The target is an antitoxin Xre/MbcA/ParS-like toxin-binding domain-containing protein from Burkholderiales, possibly a single domain of it: MEPITRQFGNGTPFRSLLQALQTRITSYGTYIGSSERTLTVGMTKVTDMTPLQAHDIVTHGLPVVLAREMMDAYEVIAREALLQAIGVSERTLQRGRDEDRLLDSNATDRLIRLASITEQAIDVLGSKDAAEHWLSTPAIGLDQRRPIDLLQSSEGAELVKTLLIRMDYGVYS

The starting binder is a nanobody, numbered sequentially along its chain: EVQLVESGGGLVQAGESLRLSCAASGSISRIYSMGWYRQPPGKQREGVAAIYAKGGTVYAESVKGRFAISKANAKNTVYLQMNSLRPEDTAVYYCKVDSLSGDYWGQGTQVTVSS

In silico complex, binder last:
């Protein structure tokens, strides 16, 4: 597995980070799954993951380094909000420098959730900057709650996903 | 300098309609949403409706089905059609524009609904 130390942040487009995350998830799924070639062909977005692929990844765990790199790519959302969304401490991300350290299943599931919702928000709003601003701003359709603050639970995440779908389709009478 | 100019407020009877408009002037880049908020007497400001770049709309539950938000992209103008007005809709209504260059608020327009 190629090192996850590739530089991300202000100089790295967020879509490139999501693509790297998808490649990592696909490679990790290949390790767990039956055939490297089958998994490599099958996924272009985090949201394209099948429920079985997601289950296998969640139960295995994603690397802590991947979580750190993904969170470092966010430029607008406060780091404390990101940590609460995935359910890990800064200490877990910084002082656990073991390359083999894995997130537990809950944190893995919530990291995938954050990535999926970020990807969906980019698609709906047209840019990473708009998506991050929206995620960190109280939303009318969420009773003035910030979308990022609802990602701590599966119920909250569903409200955010549903709102994004509604924003995308522009339902008018 | 960016300015938001609201119009269309006034005094009406319950059951009647009003249409608010808000025109944004100045150079605003990358608007991703435009919306309406209101502040009822003695209460905190609350969100009413928003419209997003792809045309998607969201509404507060209290106005869903009665209010309709729309926009004219070429004029950076947002509208709020308010039908079946009730006394509890009485408030100062504020326009808001969210952009990458900043979030902007209008000065507000009074809407009063008498029984």
């Amino acid at each position: 597995m190629e090192p996850i130390t590739r530089q991300f942040g202000n100089g790295t487009p967020f879509r490139s980070l999501l693509q790297a995350l998808q490649t990592r998830i696909t490679s990790y799924g290949t390790y767990i799954g039956s055939s490297e070639r089958t998994l490599t062909v099958g996924m272009t977005k985090v949201t394209d993951m099948t429920p079985l692929q997601a289950h296998d990844i969640v139960t295995h765990g994603l690397p802590v380094v991947l979580a750190r790199e993904m969170m470092d790519a966010y430029e607008v959302i406060a780091r404390e909000a990101l940590l609460q969304a995935i359910g890990v401490s800064e200490r877990t991300l910084q002082r656990g420098r073991d390359e083999d350290r894995l997130l537990d299943s809950n944190a893995t599931d919530r990291l995938i959730r954050l990535a999926s919702i970020t990807e969906q928000a980019i698609d709906v709003l047209g840019s990473k900057d708009a998506a991050e601003h929206w995620l960190s701003t109280p939303a009318i359709g969420l009773d003035q709650r910030r979308p990022i603050d609802l990602l701590q639970s599966s119920e909250g995440a569903e409200l955010v996903k549903t709102l994004l779908i509604r924003m995308d389709y522009g339902v008018y009478s | 300098e960016v300015q938001l100019v609201e119009s269309g407020g006034g005094l009406v009877q319950a059951g009647e309609s009003l249409r608010l408009s808000c025109a944004a002037s100045g150079s605003i880049s990358r608007i991703y949403s435009m919306g309406w908020y209101r502040q009822p007497p003695g209460k905190q400001r609350e969100g009413v409706a928003a419209i997003y770049a792809k045309g998607g709309t969201v509404y507060a539950e209290s106005v869903k089905g009665r209010f309709a938000i729309s926009k004219a992209n070429a004029k950076n103008t947002v509208y709020l059609q308010m039908n079946s007005l009730r006394p509890e809709d009485t408030a100062v209504y504020y326009c808001k524009v969210d952009s990458l260059s900043g979030d902007y608020w209008g000065q507000g327009t009074q809407v009063t609904v008498s029984s």

All structures and outcomes here come from computation, not experiment.

The nanobody leans mainly on its CDR2 loop. Its Y52 lies against the target's L125 and M167, and its V58 against I140 and L163. Its K54 rests on V124, hydrogen bonds to the backbone of D123 and forms a salt bridge with D168. Elsewhere, binder Y32 meets A130, Y37 meets I140, D103 hydrogen bonds to H133, and K64 sits near the likewise positive R166. Throughout, residues numbered 123 or higher belong to the target and the rest to the binder. Each step edits the running best, initially this design.

Does the variant with Y to W at position 52 lose affinity for the target? Yes, much of the predicted affinity is lost. Tyrosine fits against target L125 and M167, whereas tryptophan leaves the binder without a reliable placement. Its larger double ring may not fit this hydrophobic patch.

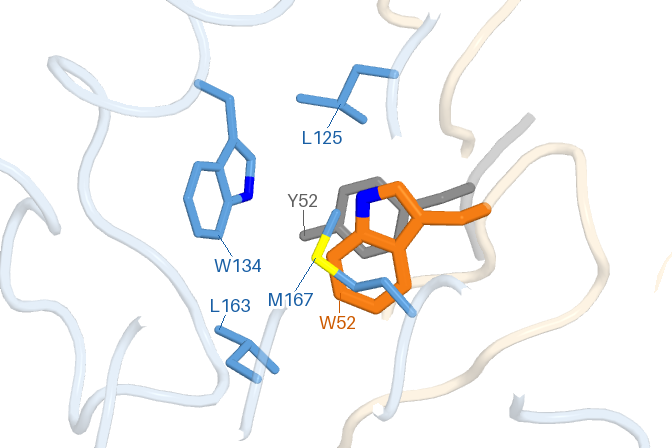
Y to W at position 52, with the old side chain gray, the new one orange, and target L125, W134, L163 and M167 blue. Dashes in these pictures mark polar contacts in a single prediction; some don't hold up in repeat predictions, and the text doesn't count them.

What's the binding verdict on A to F at position 50? Unfavorable: far weaker predicted binding. This CDR2 alanine only grazes target I140, and with phenylalanine no convincing complex emerges. There is probably too little room for a ring, however well it suits a hydrophobic neighbor chemically.

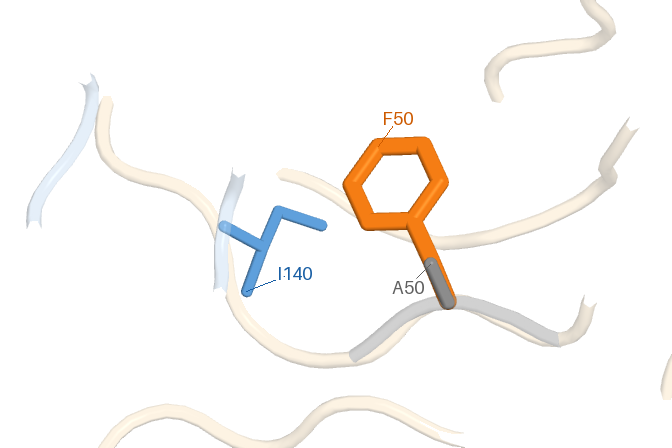
A to F at position 50, overlaid on the earlier pose beside target I140.

Any binding penalty from T to D at position 57 together with S to D at position 99? None; it's a predicted bonus, and both edits are carried forward. Position 57 brushes target R166 before and after, while position 99, in CDR3, has no lasting contact either way. The binder shifts, and its K64 is no longer close to R166. Relief of that repulsion may help, but neither edit can be credited alone.

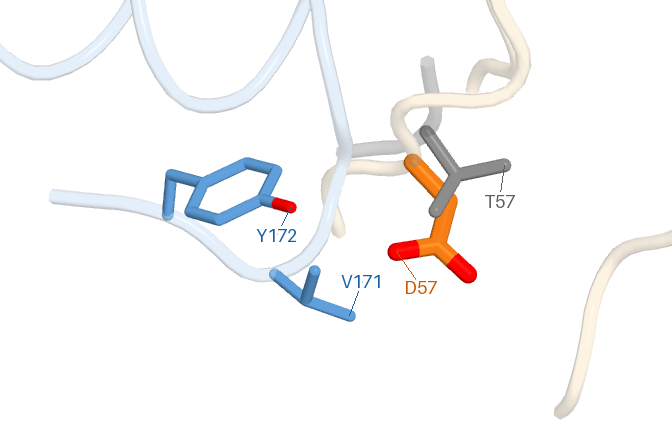
T to D at position 57, with target V171 and Y172.

Is the variant with S to I at position 33 worse at binding than the running best? Yes, it is predicted to be worse. The CDR1 serine has no stable contact, while isoleucine reaches target M167. The binder also moves, which may cost more than the added hydrophobic contact provides.

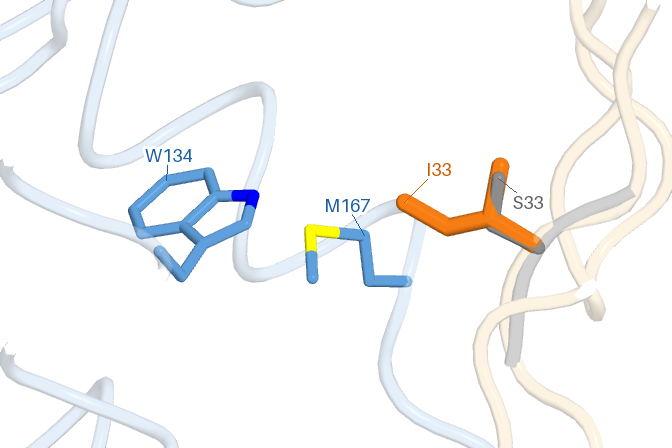
S to I at position 33 near target W134 and M167, with the old binder overlaid on the new pose.

With Y to W at position 52, now alongside the two aspartates, is the variant a weaker or stronger partner for the target? Far weaker, the prediction suggests. Tyrosine's contact with target M167 gives way to an uncertain placement. The aspartates apparently do nothing to accommodate the larger ring.

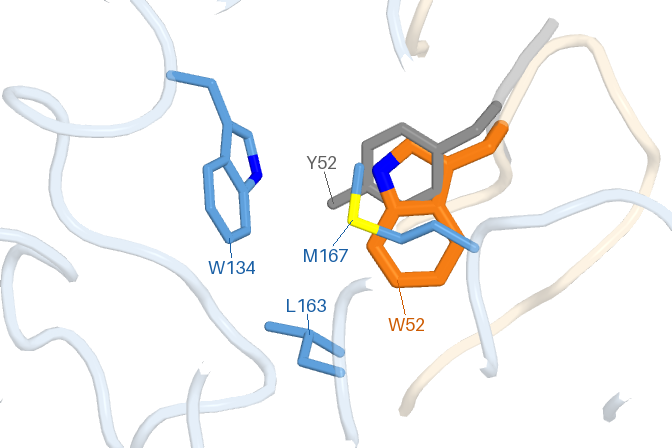
Y to W at position 52, with target W134, L163 and M167.

Does the variant with Y to D at position 32 lose affinity? Yes, predicted affinity is lost. In the running best this CDR1 tyrosine rests on target L125, whereas aspartate only skims L125 and A130. As the binder shifts, Y52 picks up L125, and K54 trades packing against D168 for a hydrogen bond to the D123 backbone. A short, charged side chain is probably poor cover for this nonpolar surface.

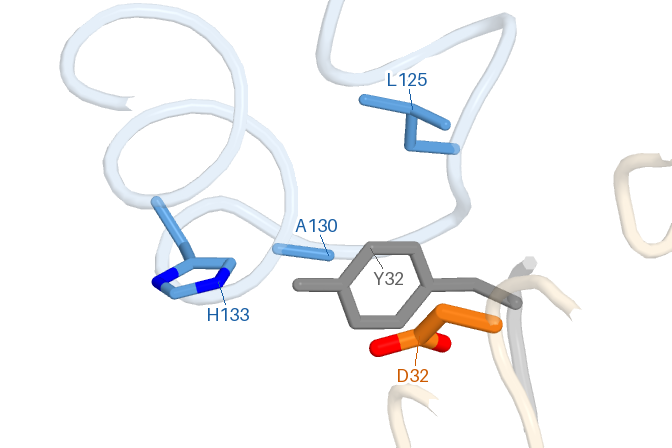
Y to D at position 32, with target L125, A130 and H133.

What's the verdict on Y to M at position 52 plus G to T at position 56? Unfavorable: much weaker computed binding. Beforehand, Y52 presses on target M167 and G56 lightly meets R166; afterward, the binder cannot be placed with confidence. Losing the flat ring, crowding the loop, or both could be responsible.

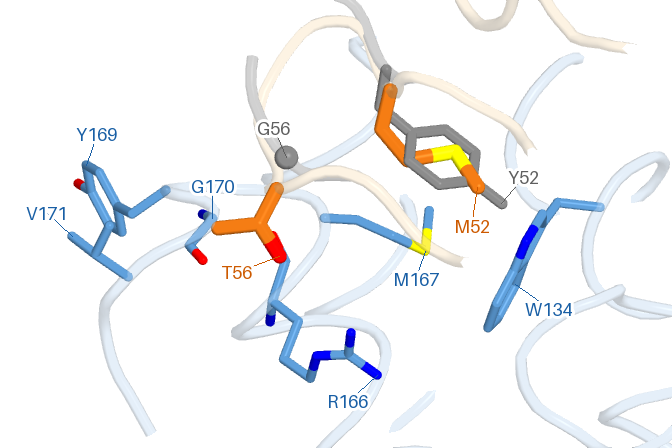
Y to M at position 52 and G to T at position 56, overlaid on the earlier pose near target W134, R166 and M167.

Any binding penalty from L to V at position 100? None to speak of is predicted, and no bonus either. The CDR3 leucine has no consistent contact, and valine, in a shifted pose, just reaches target L125. The position seems peripheral, and the running best keeps leucine.

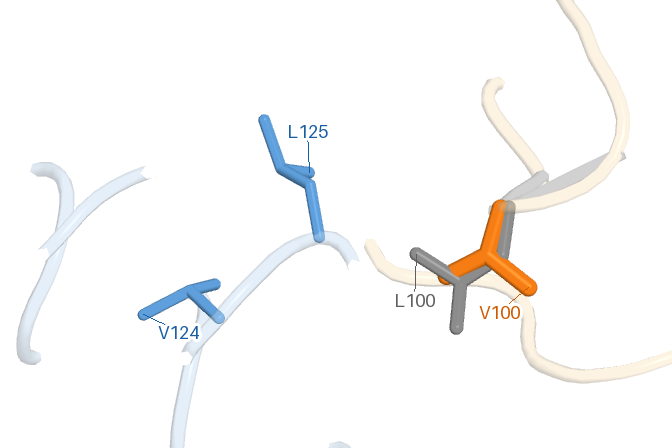
L to V at position 100 near target V124 and L125, with the old binder overlaid on the new pose.

Is the variant with S to I at position 33 and D to T at position 57 worse at binding than the running best? Yes, worse as modelled. The binder moves, position 33 goes from no regular contact to grazing target W134, and position 57 swaps a faint touch on R166 for one on V171. Isoleucine has already fared poorly alone, so the threonine's share is unclear.

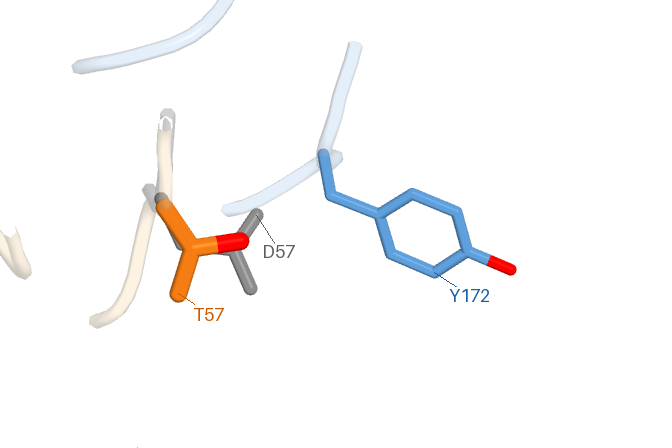
D to T at position 57, with target Y172.

Does K to I at position 54 make a weaker or stronger partner? A far weaker one is predicted. Lysine lies against the target's acidic D168, and with isoleucine no dependable pose is found. A branched hydrocarbon offers neither lysine's reach nor its positive charge, and both plausibly matter here.

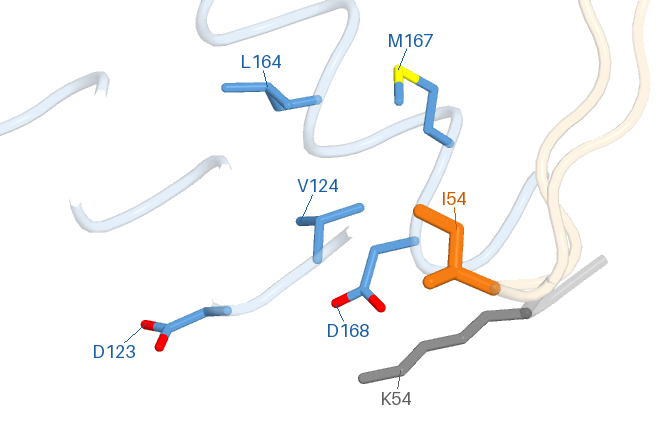
K to I at position 54, overlaid on the earlier pose near target D123, V124 and D168.

Does the variant with V to Y at position 58 and D to V at position 98 lose affinity? Yes, computed affinity falls. V58 sits against target I140 and G141, while D98 in CDR3 has no steady partner on the target. The variant's placement is uncertain. Tyrosine may crowd the interface or valine may disturb CDR3, but this step cannot separate the two.

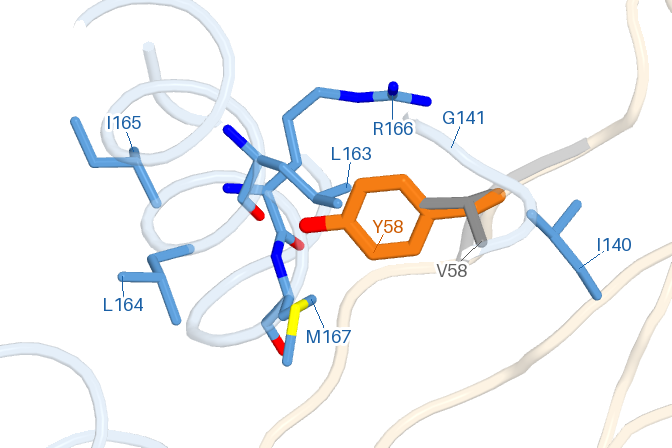
V to Y at position 58, overlaid on the earlier pose near target I140, G141 and L163.

What's the binding verdict on G to V at position 56? Unfavorable: weaker binding is expected. Glycine hardly reaches target R166, while valine settles against it, so the contacts alone don't explain the loss. Glycine allows backbone shapes that valine resists, and CDR2 may need one.

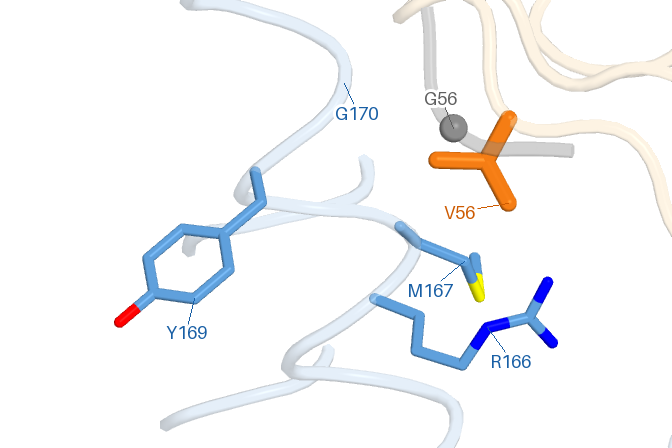
G to V at position 56, with target R166, M167, Y169 and G170.

Any binding penalty from Y to A at position 32? Yes, a large predicted penalty. The ring that covers target L125 is gone, and the binder finds no convincing seat. Together with the aspartate result, this suggests that the position needs a large side chain with a nonpolar face.

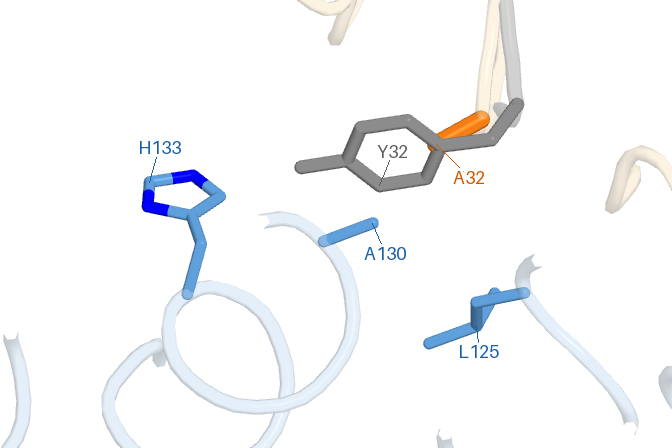
Y to A at position 32, overlaid on the earlier pose near target L125, A130 and H133.

Is the variant with R to S at position 30 worse at binding than the running best? No, it's predicted to be better, and serine is carried forward. Neither residue at this CDR1 position keeps contact with the target, so the effect seems indirect. The binder resettles: Y52 gains target L125, D57 forms a salt bridge with R166, and K54 hydrogen bonds to the D123 backbone while giving up its packing against D168.

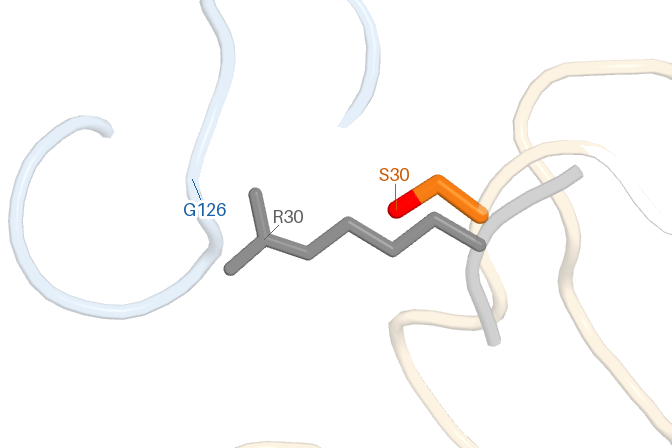
R to S at position 30, with target G126.

Is the variant with K to V at position 54 a weaker or stronger partner? Much weaker, it appears from the model. Lysine now bonds to the target's D123 backbone, rests on V124 and pairs with the charge of D168. Valine's side chain can make neither polar interaction, which probably explains why no trustworthy pose remains.

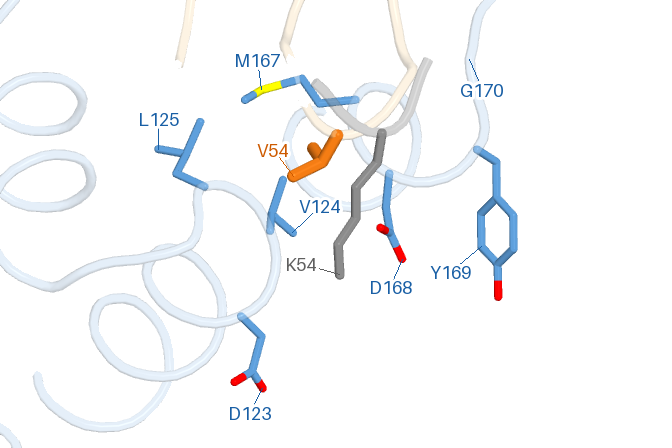
K to V at position 54, with target D123, V124 and D168.

Does the variant with Y to H at position 52 lose affinity? Yes, predicted affinity drops sharply. Tyrosine spans target L125 and M167, whereas the smaller, more polar histidine leaves the complex ill defined. Since tryptophan also fares badly, an aromatic ring alone seems insufficient.

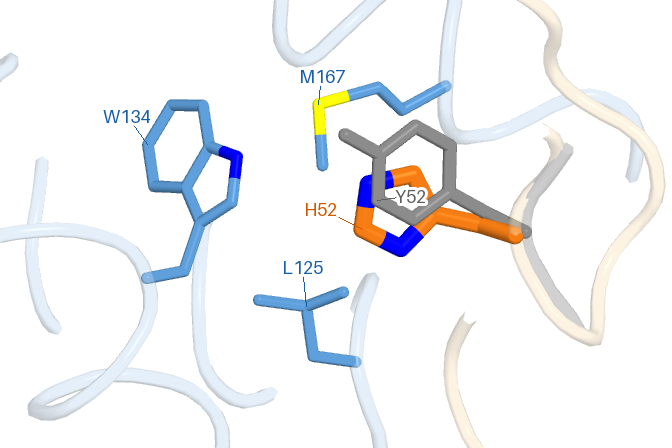
Y to H at position 52, overlaid on the earlier pose near target L125, W134 and M167.

What's the verdict on G to A at position 55? Unfavorable: weaker modelled binding. Glycine skims target Y169, while alanine presses on M167 and the binder shifts. K54 gains L125 and V58 gains M167, but K54 loses its bonds to D123 and D168, a backbone hydrogen bond between D57 and R166 disappears, and K64 approaches R166 again. The added packing apparently cannot repay these polar losses.

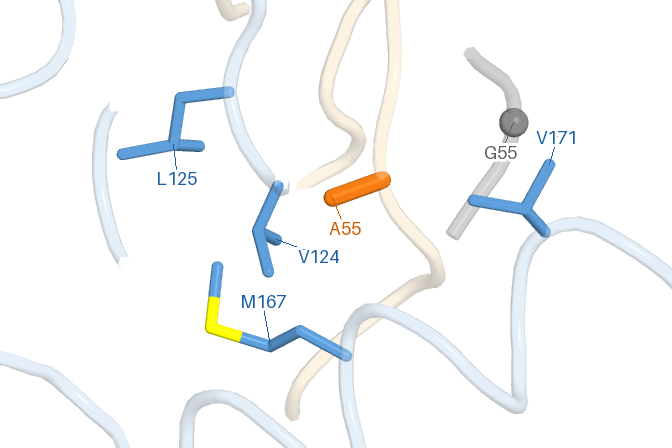
G to A at position 55 near target V124, L125 and M167, with the old binder overlaid on the new pose.

Any binding penalty from A to I at position 53? None; the prediction is a bonus, and the edit is kept. Alanine has no lasting contact, whereas isoleucine reaches from CDR2 to target L125. It probably extends the hydrophobic contact beside Y52 without displacing its neighbors.

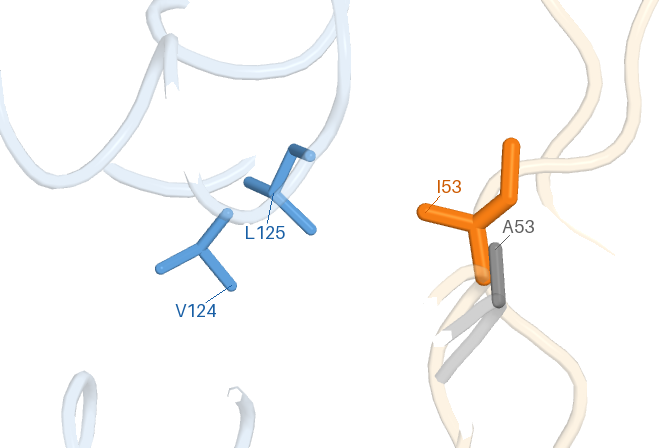
A to I at position 53, with target V124 and L125.

The best design overall carries R to S at position 30, A to I at position 53, T to D at position 57 and S to D at position 99: EVQLVESGGGLVQAGESLRLSCAASGSISSIYSMGWYRQPPGKQREGVAAIYIKGGDVYAESVKGRFAISKANAKNTVYLQMNSLRPEDTAVYYCKVDDLSGDYWGQGTQVTVSS

It is predicted to bind far better than the start, with moderate confidence in the interface. Its G56 makes a backbone-to-backbone hydrogen bond with target M167, and its G47 a backbone hydrogen bond to Q144. K64 again lies near R166, so relief of that repulsion cannot explain the overall gain.

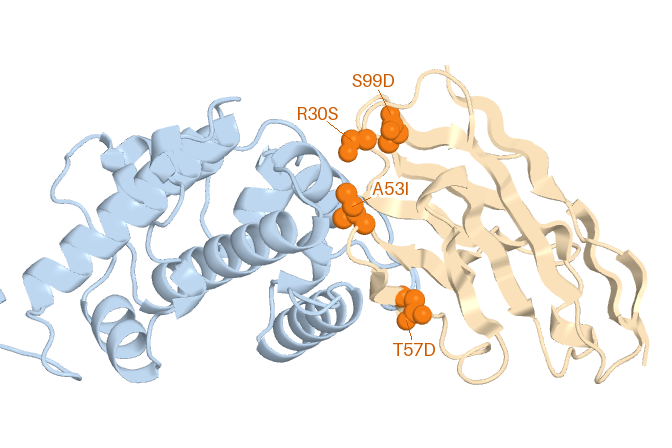
The final complex, with the target pale blue, the binder pale orange, and side chains that differ from the start as orange spheres.

What does this target want from a binder? The predictions favor close nonpolar cover of its L125, A130 and M167, supplied by tyrosines at binder positions 32 and 52 and isoleucine at 53. They favor lysine at 54, long and positive enough to engage target D123 and D168, while binder Y37 and V58 cover I140. Serine at 30 and the aspartate pair at 57 and 99 also help, perhaps indirectly. They disfavor a bulky ring at 50, isoleucine at 33, and replacing the glycines at 55 and 56, even where the larger side chain adds a contact.